Substitutions in a nanobody directed at an Hsp90 activator homologue

The target was the Activator of Hsp90 ATPase homologue 1/2-like C-terminal domain-containing protein from Planctomycetota.

Target sequence: MIKKILVEDNIATPPNRLWLILTMPAEVRRWFGAGEVTFEPRLNGEVRFRWTSASTKGQIVLWAPPTIFAIQFTPGARVEFWCDPLETGTRLVISSTVEGNDPAQAAELLNTWSACLDRIKARADLPKG

Starting nanobody, numbered sequentially rather than by an antibody scheme: QVQLQESGGGLVQPGGSLRLSCAASGSVSSIRYAGWYRQAPGKQREPVAISYRDGSATYAEPVKGRFTISRDNAQNKVYLQMNSLKPEDTAVYYCWLKRGPDMPDSWGQGTQVTVSS

This is the structural model for those sequences.
Amino acid sequence: MIKKILVEDNIATPPNRLWLILTMPAEVRRWFGAGEVTFEPRLNGEVRFRWTSASTKGQIVLWAPPTIFAIQFTPGARVEFWCDPLETGTRLVISSTVEGNDPAQAAELLNTWSACLDRIKARADLPKG
Amino acid sequence: QVQLQESGGGLVQPGGSLRLSCAASGSVSSIRYAGWYRQAPGKQREPVAISYRDGSATYAEPVKGRFTISRDNAQNKVYLQMNSLKPEDTAVYYCWLKRGPDMPDSWGQGTQVTVSS
Repeated sequence: MIKKILVEDNIATPPNRLWLILTMPAEVRRWFGAGEVTFEPRLNGEVRFRWTSASTKGQIVLWAPPTIFAIQFTPGARVEFWCDPLETGTRLVISSTVEGNDPAQAAELLNTWSACLDRIKARADLPKG
Repeated sequence: QVQLQESGGGLVQPGGSLRLSCAASGSVSSIRYAGWYRQAPGKQREPVAISYRDGSATYAEPVKGRFTISRDNAQNKVYLQMNSLKPEDTAVYYCWLKRGPDMPDSWGQGTQVTVSS
């Protein structure tokens, strides 16, 4: 049974810089694709995302900079961001719960978070020339 | 495969102190984070304090300066020292552990803390 989806990649930036990209509101707006973002960077902080005809909100339920945070959307899934240091760079894991082990929800979340991860990586990787 | 047992809850007057303890057993070698959550009647469970392996911690704003989380990694215990308790701290307190992104969180059964005259 599917309990979570996970997407992950190695990011060519240190954990502290990746953390800023993941958590600063201007950065979150870009990689999440929202028009407006509220992101209160602390335990129990509020998170809100708005698009023209939709919005969602949640709370930060795990906050351990620069290594992990989690958002519980209300209503909705819990998503976790893991920043594991590597010898060079950071392993980023984004994992999200799947309600009722629903395969359609799992596919949608996988597509959503894969796209987010790709945008985060493109932003975060250092230019090498 | 991790079992958690909380202790140390009880009834205390405002301004008093309690120390919660959580003993972890089973497959404890991969624990990355340990902490405490609480749930007041009619409310959702919320985080209180999170401790890392290196001893650093983060706290919910209402408890900063009053609560202190600590770990004894040799005995696989987690503590929450709660000082200057207020009636709004009344809740069931749950011990919590987190290992890896593929693993479910581990939760204790909870211990009641009641702050009342």

All structures and binding effects reported here were predicted by computation, not measured.

Design 1. Y33D replaced a CDR1 tyrosine of the starting nanobody, the initial template, that lay against target Ala64 and Ile68 and hydrogen-bonded to Thr67. The predicted affinity trailed far behind that of the template, which was retained. No reliable binding pose emerged. Aspartate was probably too short to replace the ring and placed a charge against a largely nonpolar patch.

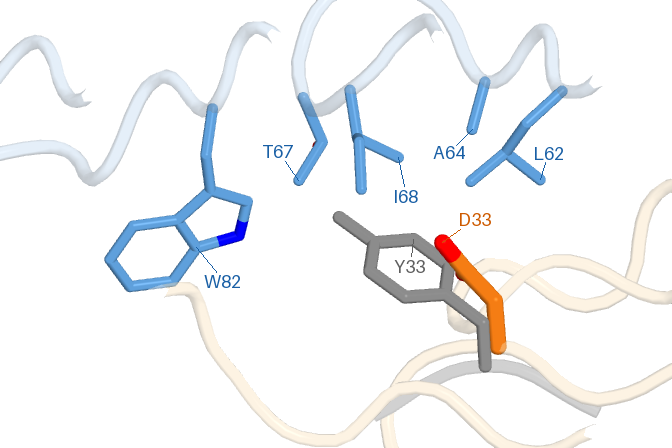
Y33D, with the old side chain in gray, the new one in orange, and target Leu62, Ala64, Thr67, Ile68 and Trp82 in blue. Throughout, dashed lines are the polar contacts of just the one model drawn; some don't hold up in repeat predictions, and the text doesn't count them.

Design 2. Y52L replaced a CDR2 tyrosine that rested on target Ala64 and hydrogen-bonded to its backbone. With leucine in place, the target was predicted to be engaged better, and this design became the template. Leu52 kept the Ala64 contact without the hydrogen bond. That bond may have contributed little, since a hydroxyl must give up water to form it.

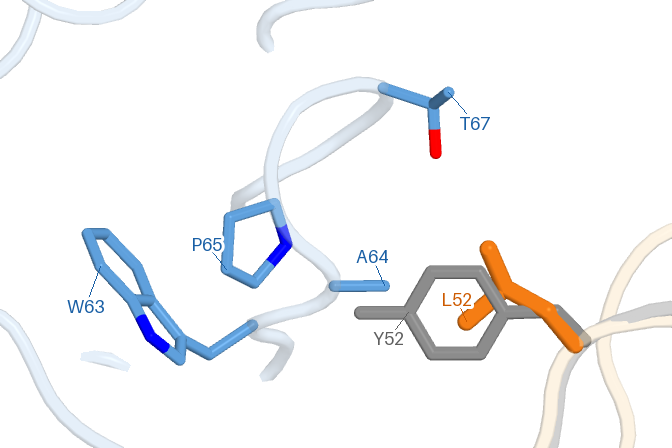
Y52L beside target Trp63, Ala64, Pro65 and Thr67.

Design 3. R32K+Y33D+Y59F altered CDR1 and CDR2. Binder Arg32 had leaned on target Trp82 and formed a salt bridge with Asp84, Tyr33 had contacted target Ala64, Thr67, Ile68 and Trp82, and Tyr59 had only grazed target Leu43. Once the binder acquired these substitutions, the complex was expected to be far less stable, and the template stood. The binder could not be placed with confidence. Y33D had done the same alone, so nothing could be concluded about its two companions.

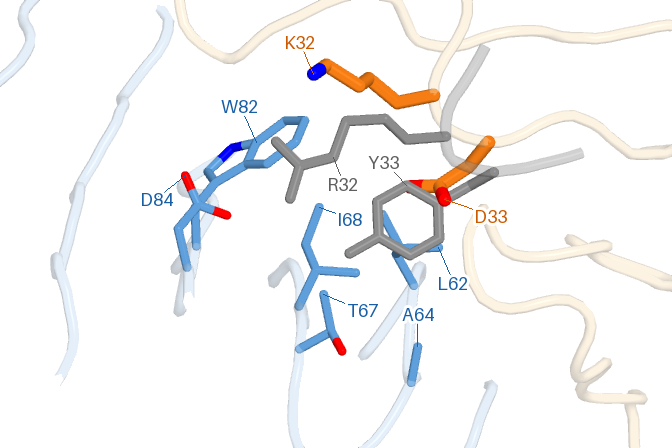
R32K+Y33D near target Ala64, Thr67, Ile68, Trp82 and Asp84.

Design 4. I50V+L52F+T58S changed three CDR2 residues. Ile50 had contacted target Leu43 and Leu62, Leu52 had met target Ala64, and Thr58 had rested on target Trp63 while hydrogen-bonding to its backbone. The computed affinity fell far short of the template's, and the design was dropped. Val50 reached only Leu62, Ser58 kept only the hydrogen bond, and Phe52 still met Ala64. Binder Tyr33 also lost Ala64, and Pro47 its backbone hydrogen bond to target Asn44. Shortening two side chains plausibly loosened the packing, although no substitution was tested alone.

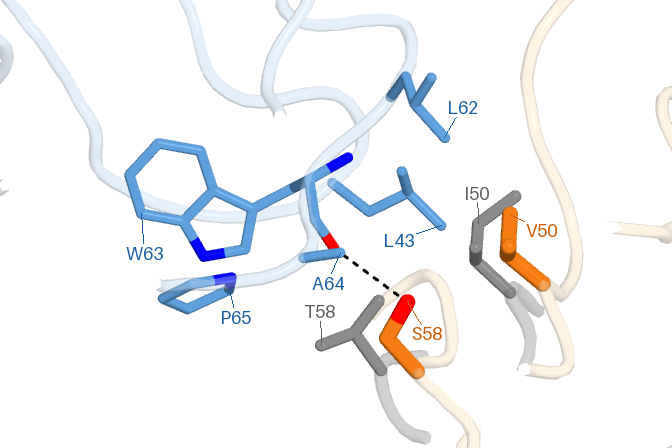
I50V+T58S near target Leu43, Leu62 and Trp63.

Design 5. K98L replaced a CDR3 lysine that lay along target Leu62, Ile68 and Trp82 and formed a salt bridge with Glu80, close to the like charge of Arg78. Modelled engagement of the target was better with K98L in place, and the substitution was carried forward. Leu98 retained only the Trp82 contact, and binder Tyr33 lost target Ala64. However, binder Pro101 reached target Leu6, and the backbone of binder Met103 hydrogen-bonded to target Lys4. Relief of repulsion and a better-seated CDR3 may have outweighed the lost salt bridge.

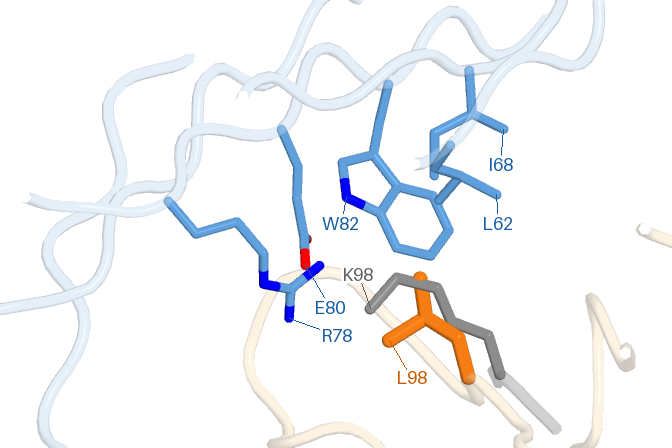
K98L among target Leu62, Ile68, Arg78, Glu80 and Trp82.

Design 6. L52I+L98Y+P101I replaced Leu52, by then just brushing target Ala64, Leu98, which lay on target Trp82, and Pro101 in CDR3. The proline had sat against target Leu6, Trp82 and Val93, its backbone hydrogen-bonded to Lys4 and Ser95. The resulting complex was predicted to be much less stable, and the template was kept. The binder adopted a different pose, with Ile52 on target Thr67 and Pro85, Tyr98 hydrogen-bonded to target Glu80, and Ile101 among polar target residues including Lys4, Arg78 and Ser95. These contacts apparently did not compensate for the original arrangement, but the responsible substitution was not isolated.

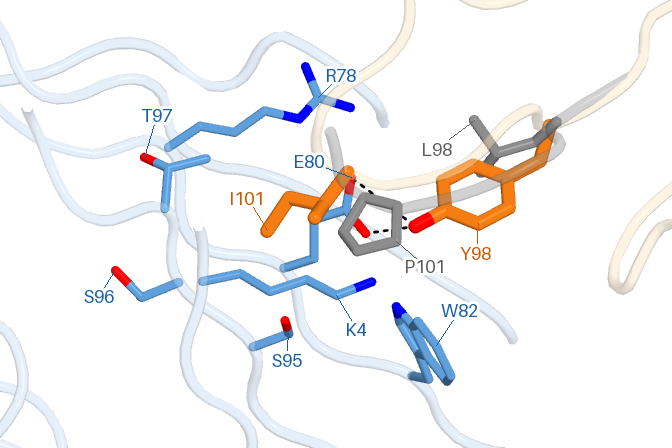
L98Y+P101I near target Lys4, Arg78, Glu80, Trp82 and Ser95, with the old binder laid onto the new pose.

Design 7. R32Y replaced the arginine that lay on target Trp82 and paired with Asp84. The affinity predicted for R32Y was far below the template's, and it was not adopted. Tyr32 kept the Trp82 contact but could not form the salt bridge. Binder Thr58 also parted from target Trp63, and Pro101 from target Leu6, suggesting that the charge pair helped to position the wider interface.

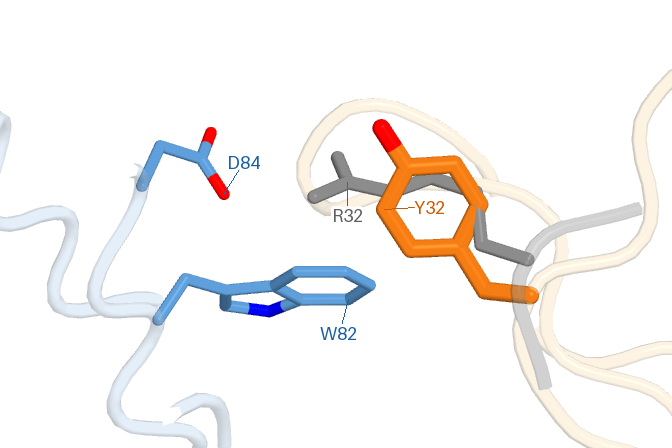
R32Y beside target Trp82 and Asp84.

Design 8. P101L changed only the proline that contacted target Leu6, Trp82 and Val93 and hydrogen-bonded to Lys4 and Ser95. With leucine there, predicted engagement was far worse, and the template remained. The pose changed, and Leu101 made no lasting contact with the target. Hydrophobicity alone seemed insufficient, and the proline ring probably held CDR3 in a shape that fitted these strands.

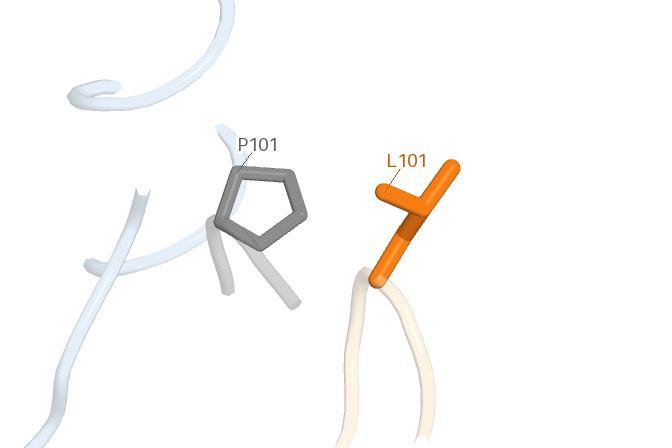
P101L, with the old binder laid onto the new pose and no target residue near enough to be drawn.

Design 9. R32V put a short, branched side chain in place of the arginine contacting target Trp82 and Asp84. A binder carrying it was expected to form a less stable complex, so the template was unchanged. Val32 scarcely reached Trp82, and binder Thr58 again lost target Trp63, although Leu98 gained target Glu80 and Asp102 gained target Leu6. The penalty was smaller than with tyrosine, but both results pointed to the value of the Asp84 salt bridge.

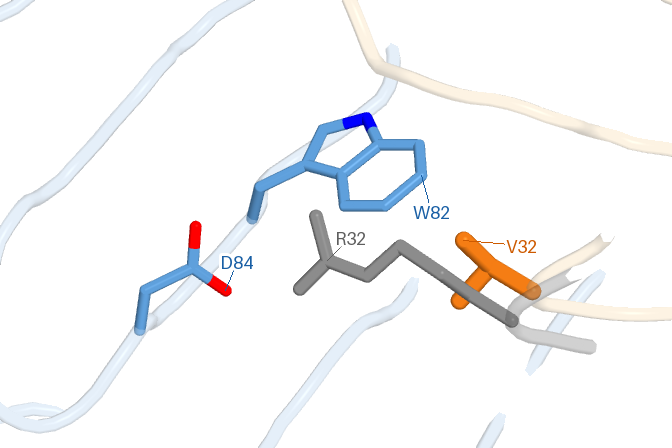
R32V beside target Trp82 and Asp84.

Design 10. D105E lengthened a CDR3 aspartate that formed a salt bridge with target Arg78. The predicted affinity exceeded that of the template, which this design replaced. Glu105 preserved the salt bridge and also lay against Arg78. The extra methylene group probably allowed closer packing without sacrificing the charge pair.

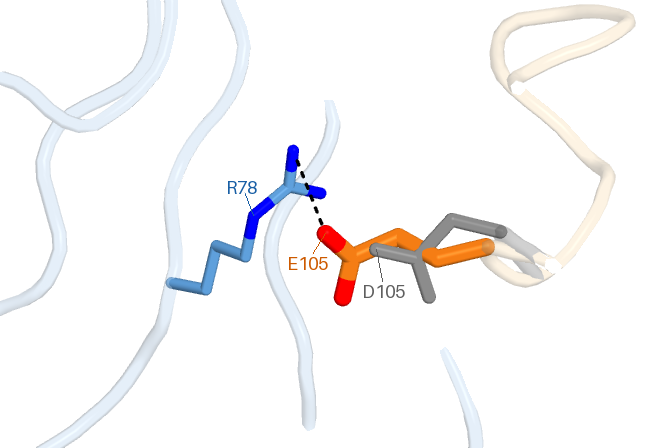
D105E beside target Arg78.

Design 11. S30G+L52A+T58N replaced Ser30 in CDR1, which had no consistent target contact, Leu52, which met target Ala64, and Thr58, which touched target Trp63 and hydrogen-bonded to its backbone. With all three in place, the target was engaged better in the model, and this design became the template. Asn58 kept both interactions with Trp63, neither Gly30 nor Ala52 held a contact, and binder Tyr33 regained Ala64. A smaller residue at position 52 may have let Tyr33 settle, but the gain could not be assigned to one substitution.

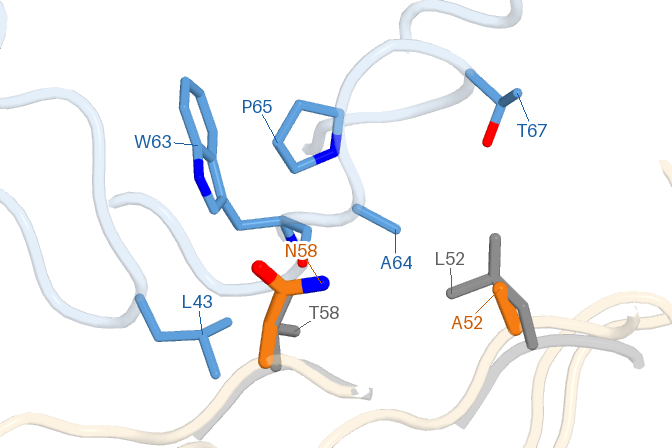
L52A+T58N near target Leu43, Trp63, Ala64, Pro65 and Thr67.

Design 12. P101F replaced the proline, which in this template rested on target Trp82 and Val93 and hydrogen-bonded to Lys4 and Ser95. With phenylalanine acquired, the complex was computed to be less stable, and the design was set aside. Phe101 covered target Leu6, Trp82, Arg91 and Val93, and binder Glu61 gained target Arg42. However, the backbone hydrogen bonds from binder positions 101 and 103 disappeared, as did the packing of Glu105 on target Arg78. Broader side-chain contact apparently could not repay those losses.

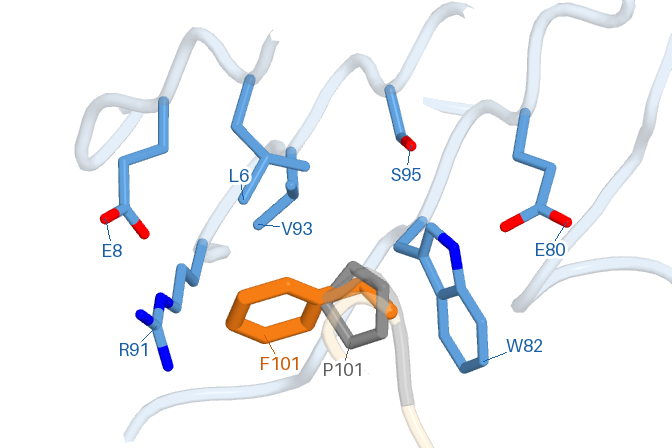
P101F among target Leu6, Trp82, Arg91, Val93 and Ser95.

Design 13. P101S put a small polar residue in place of the same proline, next to target Lys4, Trp82, Val93 and Ser95. The expected affinity lagged far behind that of the template, which was kept. No dependable pose was found. Serine presumably supplied neither the nonpolar surface nor the backbone restraint of proline.

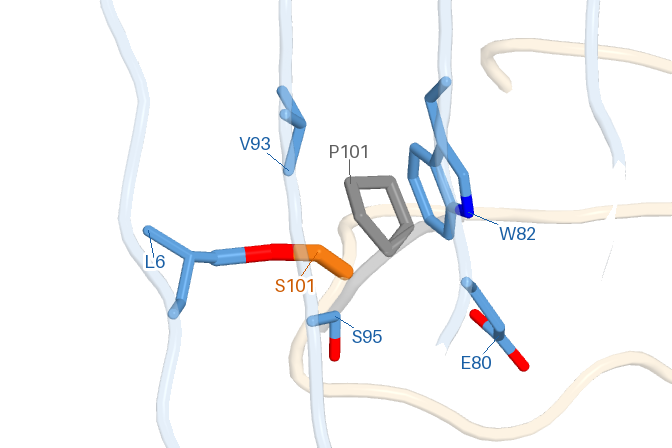
P101S near target Leu6, Glu80, Trp82, Val93 and Ser95.

Design 14. G100M added a side chain to a CDR3 glycine that only skimmed target Trp82. With methionine in place, the target was predicted to be engaged about as well as before, and the template was not replaced. Met100 remained marginal to Trp82, while binder Asp102 gained target Leu6. The new side chain seemed to be tolerated because it stayed largely outside the interface.

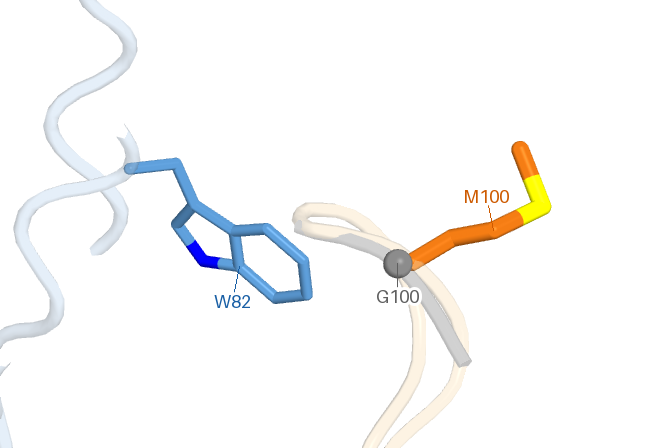
G100M beside target Trp82.

Design 15. P101F+D102F+E105K replaced the proline on target Trp82 and Val93, an aspartate in faint contact with target Leu6, and the glutamate paired with target Arg78. A binder with these substitutions was predicted to form a far less stable complex, and the template stood. Its placement on the target was uncertain. P101F had been unfavorable alone, and a lysine facing Arg78 probably added repulsion, although its effect could not be separated from that of D102F.

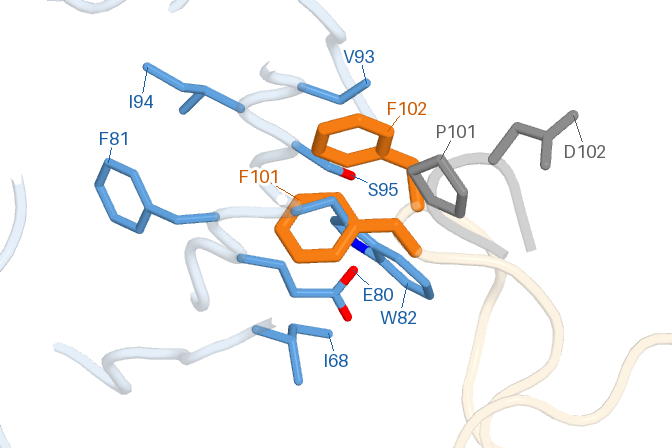
P101F+D102F near target Glu80, Trp82, Val93 and Ser95, with the variant laid onto the earlier design's pose.

Design 16. Y33F+L98R+R99T replaced Tyr33, which lay on target Ala64, Ile68 and Trp82 and hydrogen-bonded to Thr67, along with Leu98, which rested on Trp82, and Arg99, which hardly reached it. The computed affinity trailed the template's, and the design was not adopted. Phe33 kept the packing but lost the hydrogen bond, and Thr99 stayed peripheral. Arg98 touched Trp82 and paired with target Glu80, but approached the positive charges of target Lys4 and Arg78. Binder Pro101 and Met103 lost their hydrogen bonds to target Ser95 and Lys4, respectively, while binder Glu105 lost its packing on Arg78 and neared Glu80. This was consistent with design 5 in disfavoring a positive charge at position 98, though the missing hydroxyl may also have mattered.

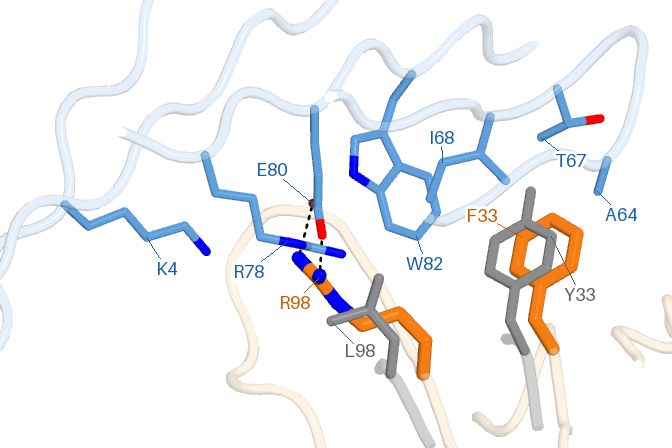
Y33F+L98R among target Lys4, Thr67, Ile68, Arg78, Glu80 and Trp82.

The best design overall was design 11, which differed from the starting nanobody by S30G+Y52A+T58N+K98L+D105E. It was predicted to bind far better than the start, through a confidently modelled interface.

Final sequence: QVQLQESGGGLVQPGGSLRLSCAASGSVSGIRYAGWYRQAPGKQREPVAISARDGSANYAEPVKGRFTISRDNAQNKVYLQMNSLKPEDTAVYYCWLLRGPDMPESWGQGTQVTVSS

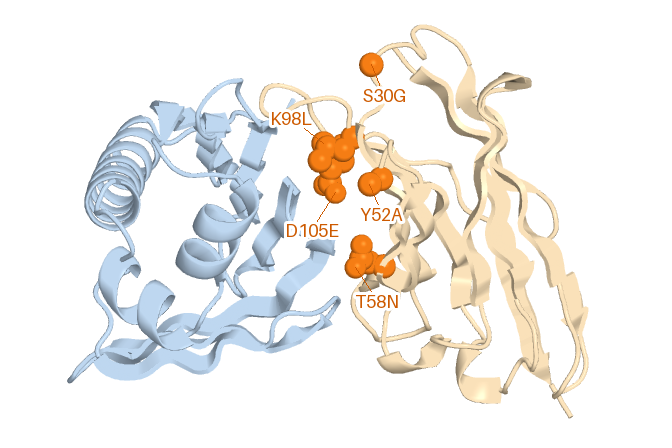
The final complex, with the target in pale blue, the binder in pale orange and the side chains that differ from the start as orange spheres.

Taken together, the predictions favored a binder that gathered Arg32, Tyr33, Leu98 and Pro101 around target Trp82. Position 101 called for proline, whose backbone bonded to target Lys4 and Ser95. Position 33 suited a tyrosine reaching target Thr67, and position 98 did better with leucine than with lysine. Two salt bridges accompanied this core, from binder Arg32 to target Asp84 and from binder position 105, preferably glutamate, to target Arg78.

The remaining contacts came from the backbone of binder Met103 on target Lys4, and from binder Tyr37, Pro47, Ile50, Asn58 and Trp96 along target Leu43, Asn44 and Val61 to Trp63, though none of these positions was varied alone. Binder position 52 needed no aromatic ring, and position 100 tolerated methionine without benefit. The predictions argued against aspartate at 33, uncharged replacements at 32, and leucine, phenylalanine or serine at 101. Less directly, combined substitutions counted against arginine at 98, lysine at 105, and shorter side chains at 50 and 58.